# Editing a nanobody against a peptidase M41 domain protein

The target was a peptidase M41 domain-containing protein from Amycolatopsis.

Target sequence: MGRPRYDTDEALALGALAAHEAGHGVIAVVQGIEVAHCHLDTTSGHTRHRDVSADQPEISLAILLAGQEAEAYWLTRYAGYWFGSALRAAADSSEHDLCEVRRLRRHTGLSEGRIRSRTRSLVRRHWSRIDRAAHRLYTRGHLSGSAL

Starting nanobody, numbered sequentially rather than by an antibody scheme: EVQLQASGGGFVQPGGSLRLSCAASGYTVSSYPTGWFRQAPGKEREFVSAIENGGVDITYYADSVKGRFTISRDNSKNTVYLQMNSLRAEDTATYYCAPIGPSSVRRNEASVDYWGQGTQVTVSS

Computed backbone of the complex, before any changes:
Amino acid sequence: MGRPRYDTDEALALGALAAHEAGHGVIAVVQGIEVAHCHLDTTSGHTRHRDVSADQPEISLAILLAGQEAEAYWLTRYAGYWFGSALRAAADSSEHDLCEVRRLRRHTGLSEGRIRSRTRSLVRRHWSRIDRAAHRLYTRGHLSGSAL
Amino acid sequence: EVQLQASGGGFVQPGGSLRLSCAASGYTVSSYPTGWFRQAPGKEREFVSAIENGGVDITYYADSVKGRFTISRDNSKNTVYLQMNSLRAEDTATYYCAPIGPSSVRRNEASVDYWGQGTQVTVSS
């Protein structure tokens, strides 16, 4: 059996959102940041992790970008998107994250492009872990940080 | 002005190999997705393979060609290649390369504004 089937538009939308949250969670964990949980309902999700925006702004930016990046890669795998189109689609569900990215960049002067490139590499490197977490979040609605 | 020229087709026996080339002008293959499509007589044009830049090369293949075809890109020559191995009679078609426009969201819904001349591939025993 392996993976859930994403056979309807609603299932695809929820699966993409699960990948978004799993992206935040896994990329936080692999950078050594504590994650309390990921949560998903039919229209929204969140990932609660330790706030490091003051102490480790590069890591914080990477976590913020990881939602969009993981969702985009998921869309290329499960919904047949071109990657560029997937990024644009995932930006719509990342509005809050990207607003925070712009705020942190303004205060720190960090390069979004460099951090996005690093984040994209991390998402690809840890994809099997993100994909698995996304499947579990999709089916359960909740994952503890220890399950990431 | 965007132009893509497909070449490298020919006649081969089943199990043979061919390498198709797609030389581009008017756009940069490192900046935009480039796709290979094929059309057999009496059939609709179908997606074969594509390559795009997502920081690294991102490649896509139709299920019918996975493991047999390899797409690649040479940025210095502004050219995309399709290496076709283990060719079968079912691969007989005219092969086209095309840029993927911004209105094309999904690979199975690709909208191509301009089709250049294709290159014929014939696999016959």

All structures and binding effects described here were predicted by computer, not measured in a laboratory.

## Mutant 1

The edits were A to N at position 50, E to I at 52, I to G at 58 and V to E at 105. Between them, the old residues touched target Y81, W82, F83 and G84.

The combination was predicted to destabilize the complex severely and gave no reliable pose. Losing nonpolar contacts around the target's aromatic rings may have contributed.

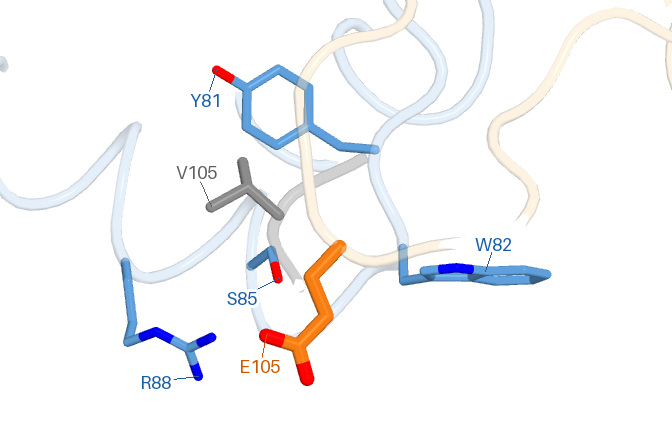
V to E at position 105 beside target Y81, W82, S85 and R88, with the old side chain gray, the new one orange and target residues blue. The close-ups each come from a single predicted structure, whose polar contacts are dashed; only those that persist from model to model count as bonds in the text.

## Mutant 2

This mutant changed I to F at position 100 and V to S at 105, both in CDR3. I100 lay against target W82, while V105 touched target Y81 and shared a backbone hydrogen bond with W82.

The pair was predicted to be tolerated, without gain, so the starting design stayed. Both new residues kept those contacts, probably because phenylalanine remains hydrophobic and a backbone bond needs no particular side chain.

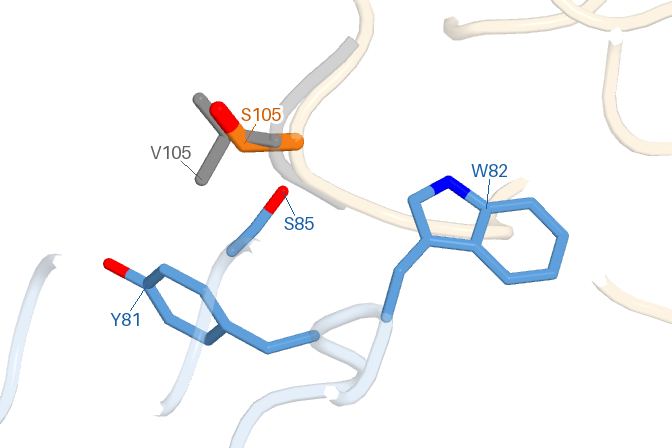
V to S at position 105, with target Y81, W82 and S85.

## Mutant 3

The edit S to T at position 104 replaced a serine that hydrogen-bonded to target W82 and, through its backbone, to target S85.

It was predicted to weaken binding, and no dependable pose emerged. Threonine retains the hydroxyl, so its extra methyl may have crowded the site or shifted the loop.

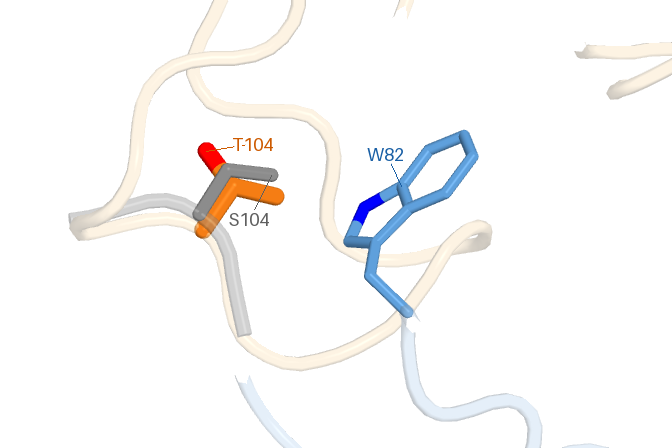
S to T at position 104, with target W82.

## Mutant 4

Next came E to S at position 52, V to L at 56, D to L at 57 and R to H at 106. E52 hydrogen-bonded to the backbone of target F83 and G84. V56 rested on target R124, which D57 only grazed, and R106 lay against target G80 and Y81.

This mutant was predicted to bind far more weakly. It could not be placed reliably, and no single edit could be blamed.

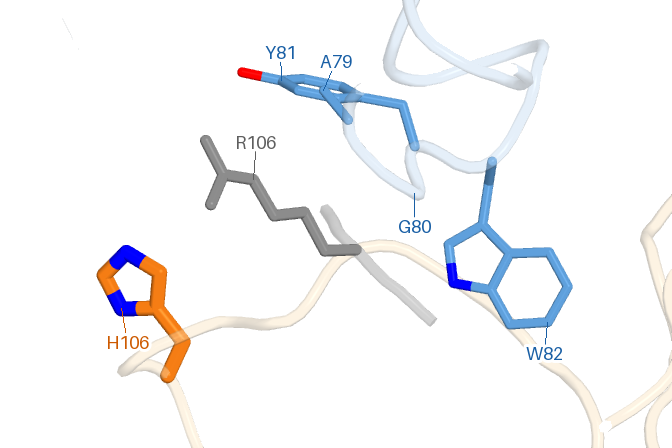
R to H at position 106, overlaid on the earlier design's pose, with target A79, G80, Y81 and W82.

## Mutant 5

Here I to H at position 100 accompanied S to M at 104. Both old residues contacted target W82, one by packing and the other by a hydrogen bond.

The edits were predicted to be highly damaging, leaving the pose uncertain. As in mutant 3, a side chain larger than serine may have fitted poorly, though histidine's polarity could also have mattered.

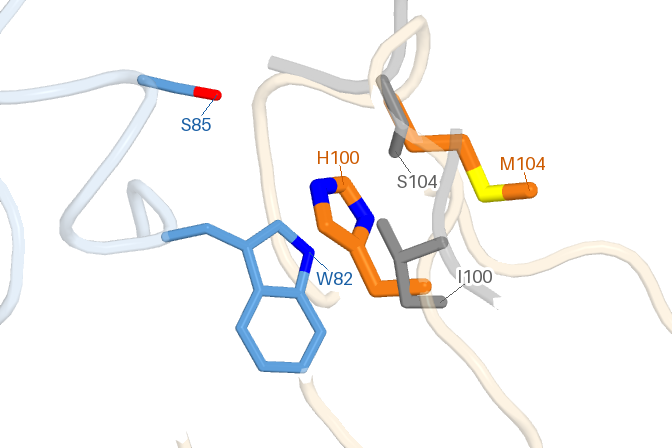
I to H at position 100 and S to M at 104, with target W82 and S85.

## Mutant 6

This mutant combined V to I at position 105 with R to N at 107. V105 touched target Y81, while R107 hydrogen-bonded to the target backbone at T76, G80 and Y81 and leaned on W82.

The pair was predicted to weaken binding greatly, with no trustworthy pose. Asparagine was probably too short to replace arginine's network, although that edit was not tested alone.

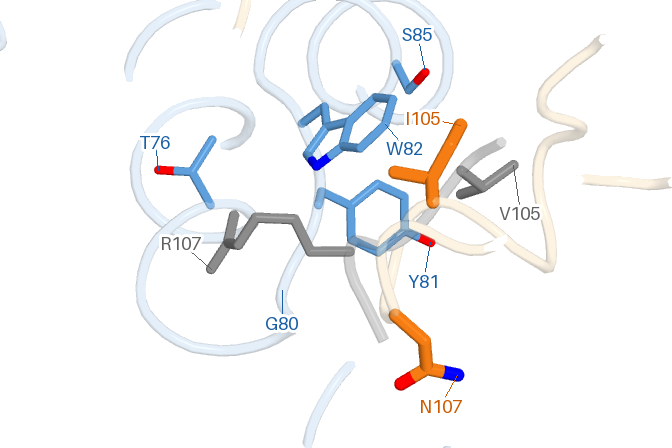
V to I at position 105 and R to N at 107, with target T76, G80, Y81 and W82.

## Mutant 7

A single edit, G to D at position 55, replaced a CDR2 glycine that just brushed target R120.

It was predicted to destabilize the complex markedly, so the starting design remained the best design so far. There were no reliable contacts to explain the result.

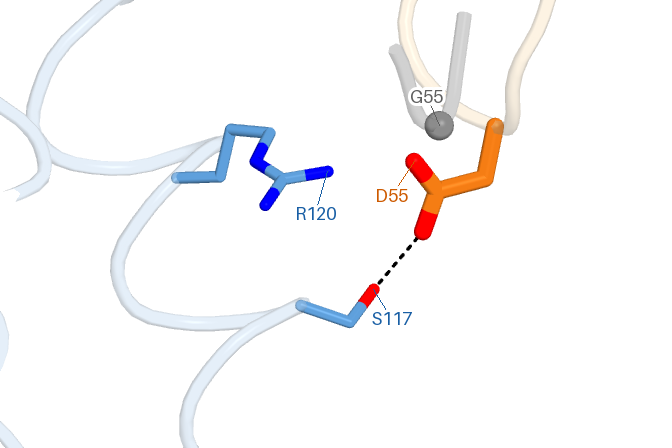
G to D at position 55, with target S117 and R120.

## Mutant 8

The edits were E to R at position 52 and I to Y at 100. Both old residues touched target W82, and E52 also bonded to the neighboring target backbone.

Binding was predicted to weaken sharply, and the pose was unresolved. Since mutant 2 had accommodated a ring at position 100, the charge reversal at 52 seemed the likelier cause.

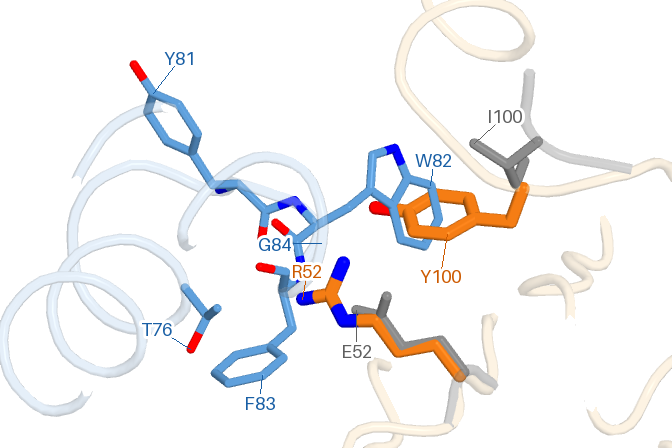
E to R at position 52 and I to Y at 100, overlaid on the earlier design's pose, with target W82, F83 and G84.

## Mutant 9

This mutant carried S to T at position 31, G to V at 54, G to D at 55 and G to N at 101. The backbone of G54 hydrogen-bonded to target R120, which G55 skimmed. S31 and G101 had no lasting target contacts.

It was predicted to bind far more tightly and became the best design so far. V54 kept the backbone bond and packed against target F83, while D55 formed a salt bridge with target R120 and a hydrogen bond to target S117. T31 and N101 still made no steady contact.

D55 alone had been damaging in mutant 7, so its effect depended on the accompanying edits. Perhaps valine, being less flexible than glycine, held the loop so that the aspartate faced its positive partner.

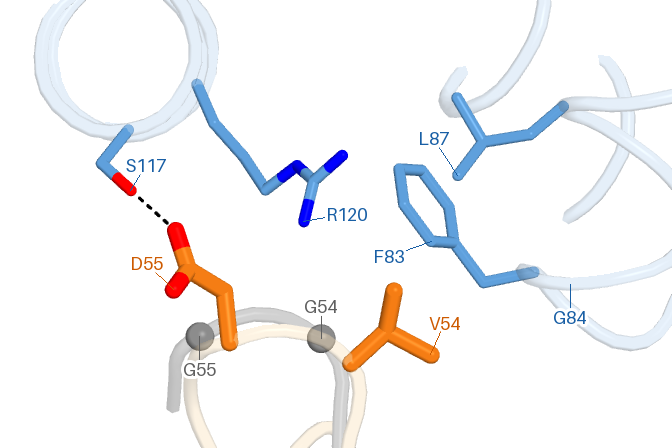
G to V at position 54 and G to D at 55, with target F83, S117 and R120.

## Mutant 10

The edit R to K at position 106 replaced an arginine that lay against target G80 and Y81 and hydrogen-bonded to target A79 and W82.

Lysine was predicted to be tolerated but no better, and was not kept. It lost only the bond to the A79 backbone, suggesting that this bond contributed little.

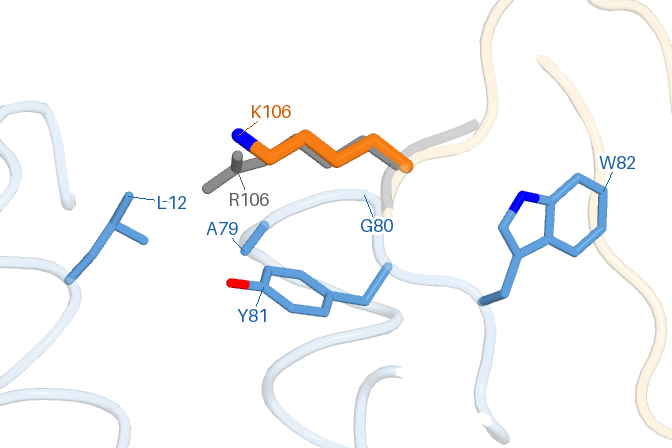
R to K at position 106, with target A79, G80, Y81 and W82.

## Mutant 11

The edits D to E at position 57 and N to S at 108 changed residues with no consistent target contact.

Together they were predicted to strengthen binding, and both were carried forward. E57 only grazed target R124, and S108 made no steady contact. Elsewhere, binder V56, T59 and V105 gained contacts with target R120, R77 and S85, respectively, while binder E52 lost its packing and its bond to target G84. The benefit may have come indirectly, from the loops settling differently.

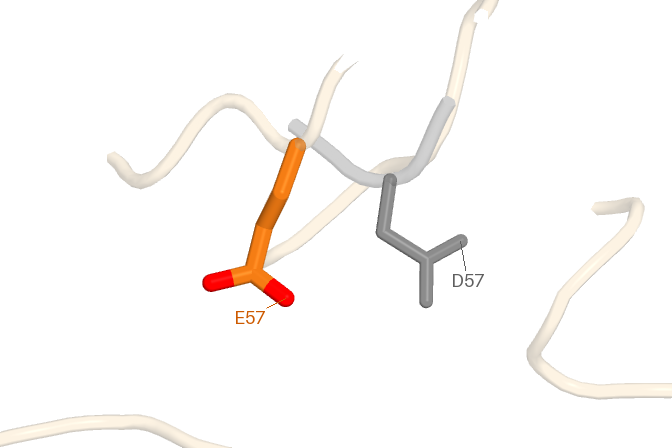
D to E at position 57, with no target residue near enough to draw.

## Mutant 12

Next, I to E at position 100 replaced the isoleucine resting against target W82.

This was predicted to destabilize the complex. E100 still touched the ring, but binder Y60, S104 and R106 lost hydrogen bonds to the target. A carboxylate is costly to shield from water, which probably made it a poor partner for tryptophan.

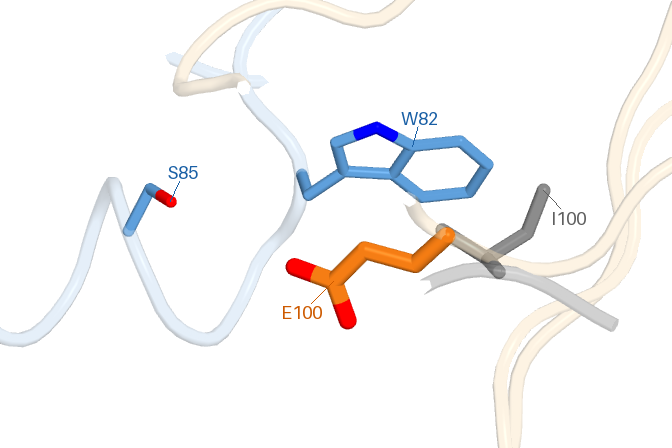
I to E at position 100, with target W82 and S85.

## Mutant 13

The edit V to I at position 56 enlarged a side chain nestled against target R120 and S121.

The mutant was predicted to bind more weakly. I56 kept its contact with R120 but traded S121 for target R124, and binder T59 lost its bond to target R77. The added bulk may have nudged CDR2 out of place.

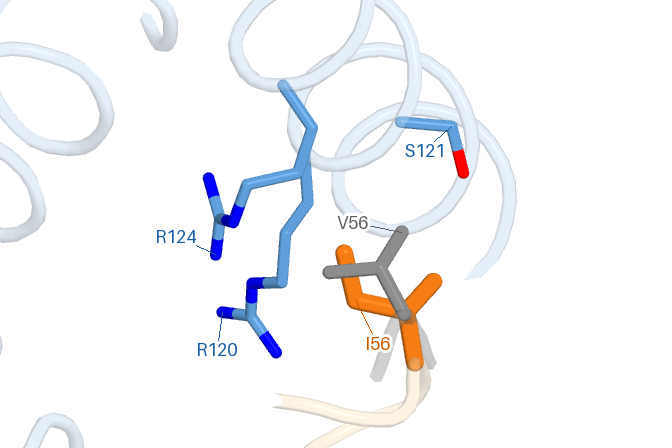
V to I at position 56, with target R120, S121 and R124.

## Mutant 14

This mutant changed R to F at position 106, where arginine contacted target A79, G80, Y81 and W82.

The edit was predicted to be advantageous and was kept. F106 retained only the Y81 packing and its backbone bond to W82. Among other shifts, binder E57 gained a backbone hydrogen bond to target R124 and binder D63 a salt bridge with target R3, while binder D55 lost its bond to target S117. An aromatic ring plausibly suited the tyrosine better than flexible, charged arginine or lysine.

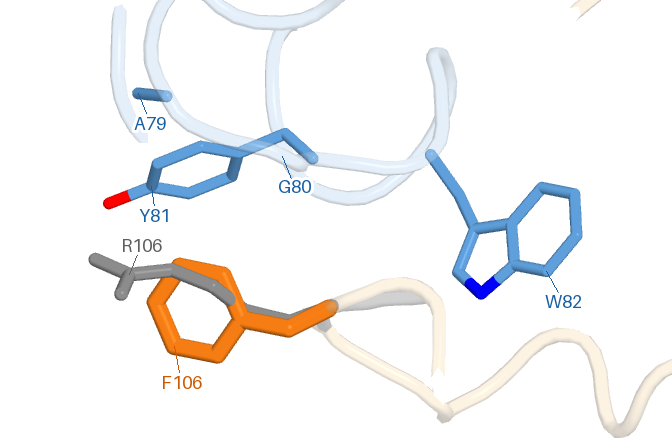
R to F at position 106, with target A79, G80, Y81 and W82.

## Mutant 15

Here V to D at position 56 put a charge where valine had touched target R120 and S121.

It was predicted to weaken binding. D56 merely skimmed target S121 and R124, binder V54 lost its bond to target R120, and the salt bridge to target R3 disappeared. Despite the nearby arginines, a close fit seemed to matter more here than complementary charge.

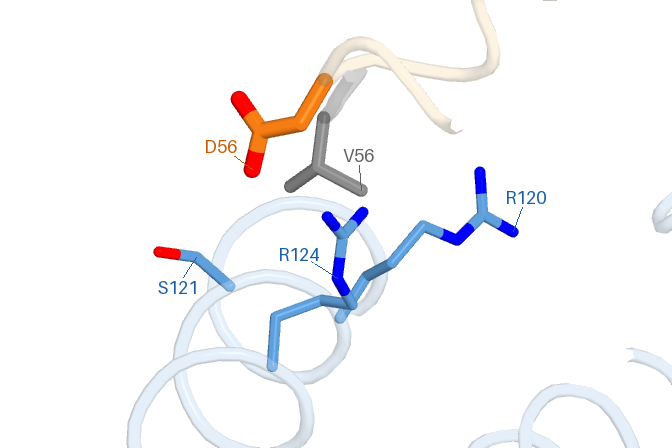
V to D at position 56, with target R120, S121 and R124.

## Mutant 16

The edits were E to V at position 52 and I to Q at 58. E52 hydrogen-bonded to the backbone of target F83, and I58 sat against target Y73 and F83.

The pair was predicted to be severely damaging and yielded no credible pose. Valine's side chain cannot hydrogen-bond and glutamine is more polar than isoleucine, so either edit could have been responsible.

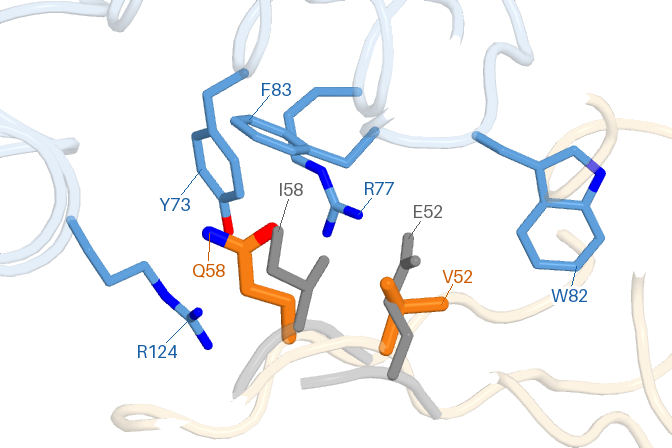
E to V at position 52 and I to Q at 58, overlaid on the earlier design's pose, with target Y73, W82 and F83.

## The final design

The best design overall was mutant 14, which included the edits from mutants 9 and 11. It was predicted to bind far more tightly than the starting nanobody.

Final sequence: EVQLQASGGGFVQPGGSLRLSCAASGYTVSTYPTGWFRQAPGKEREFVSAIENVDVEITYYADSVKGRFTISRDNSKNTVYLQMNSLRAEDTATYYCAPINPSSVFRSEASVDYWGQGTQVTVSS

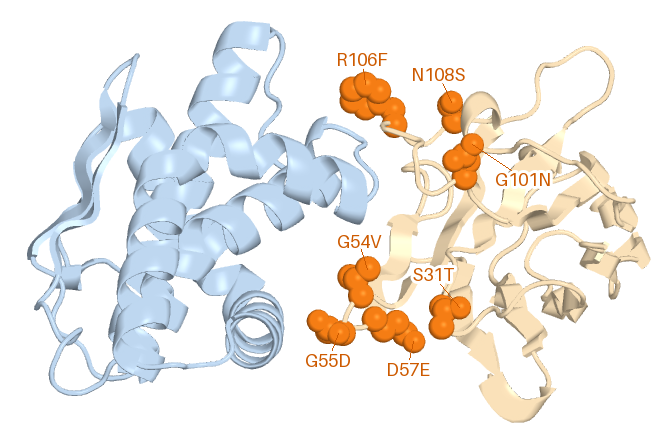
The final complex, with the target pale blue, the binder pale orange and side chains that differ from the start as orange spheres.

## What this target wants from a binder

The predictions favored nonpolar packing around target Y81, W82 and F83, supplied by binder F47, A50, V54, I58, Y60, I100, V105 and F106. Position 100 suited a hydrophobic residue and 106 an aromatic one, while 105 also accepted serine. Binder E52 and R107 hydrogen-bonded to the target backbone, and every mutant replacing either fared much worse, though always alongside other edits.

At the target helix carrying R120, the favored binder arrangement was an acidic D55 flanked by V54 and a compact V56. The predictions argued against adding D55 on its own, enlarging binder S104 or V56, and placing a negative charge at position 56 or 100.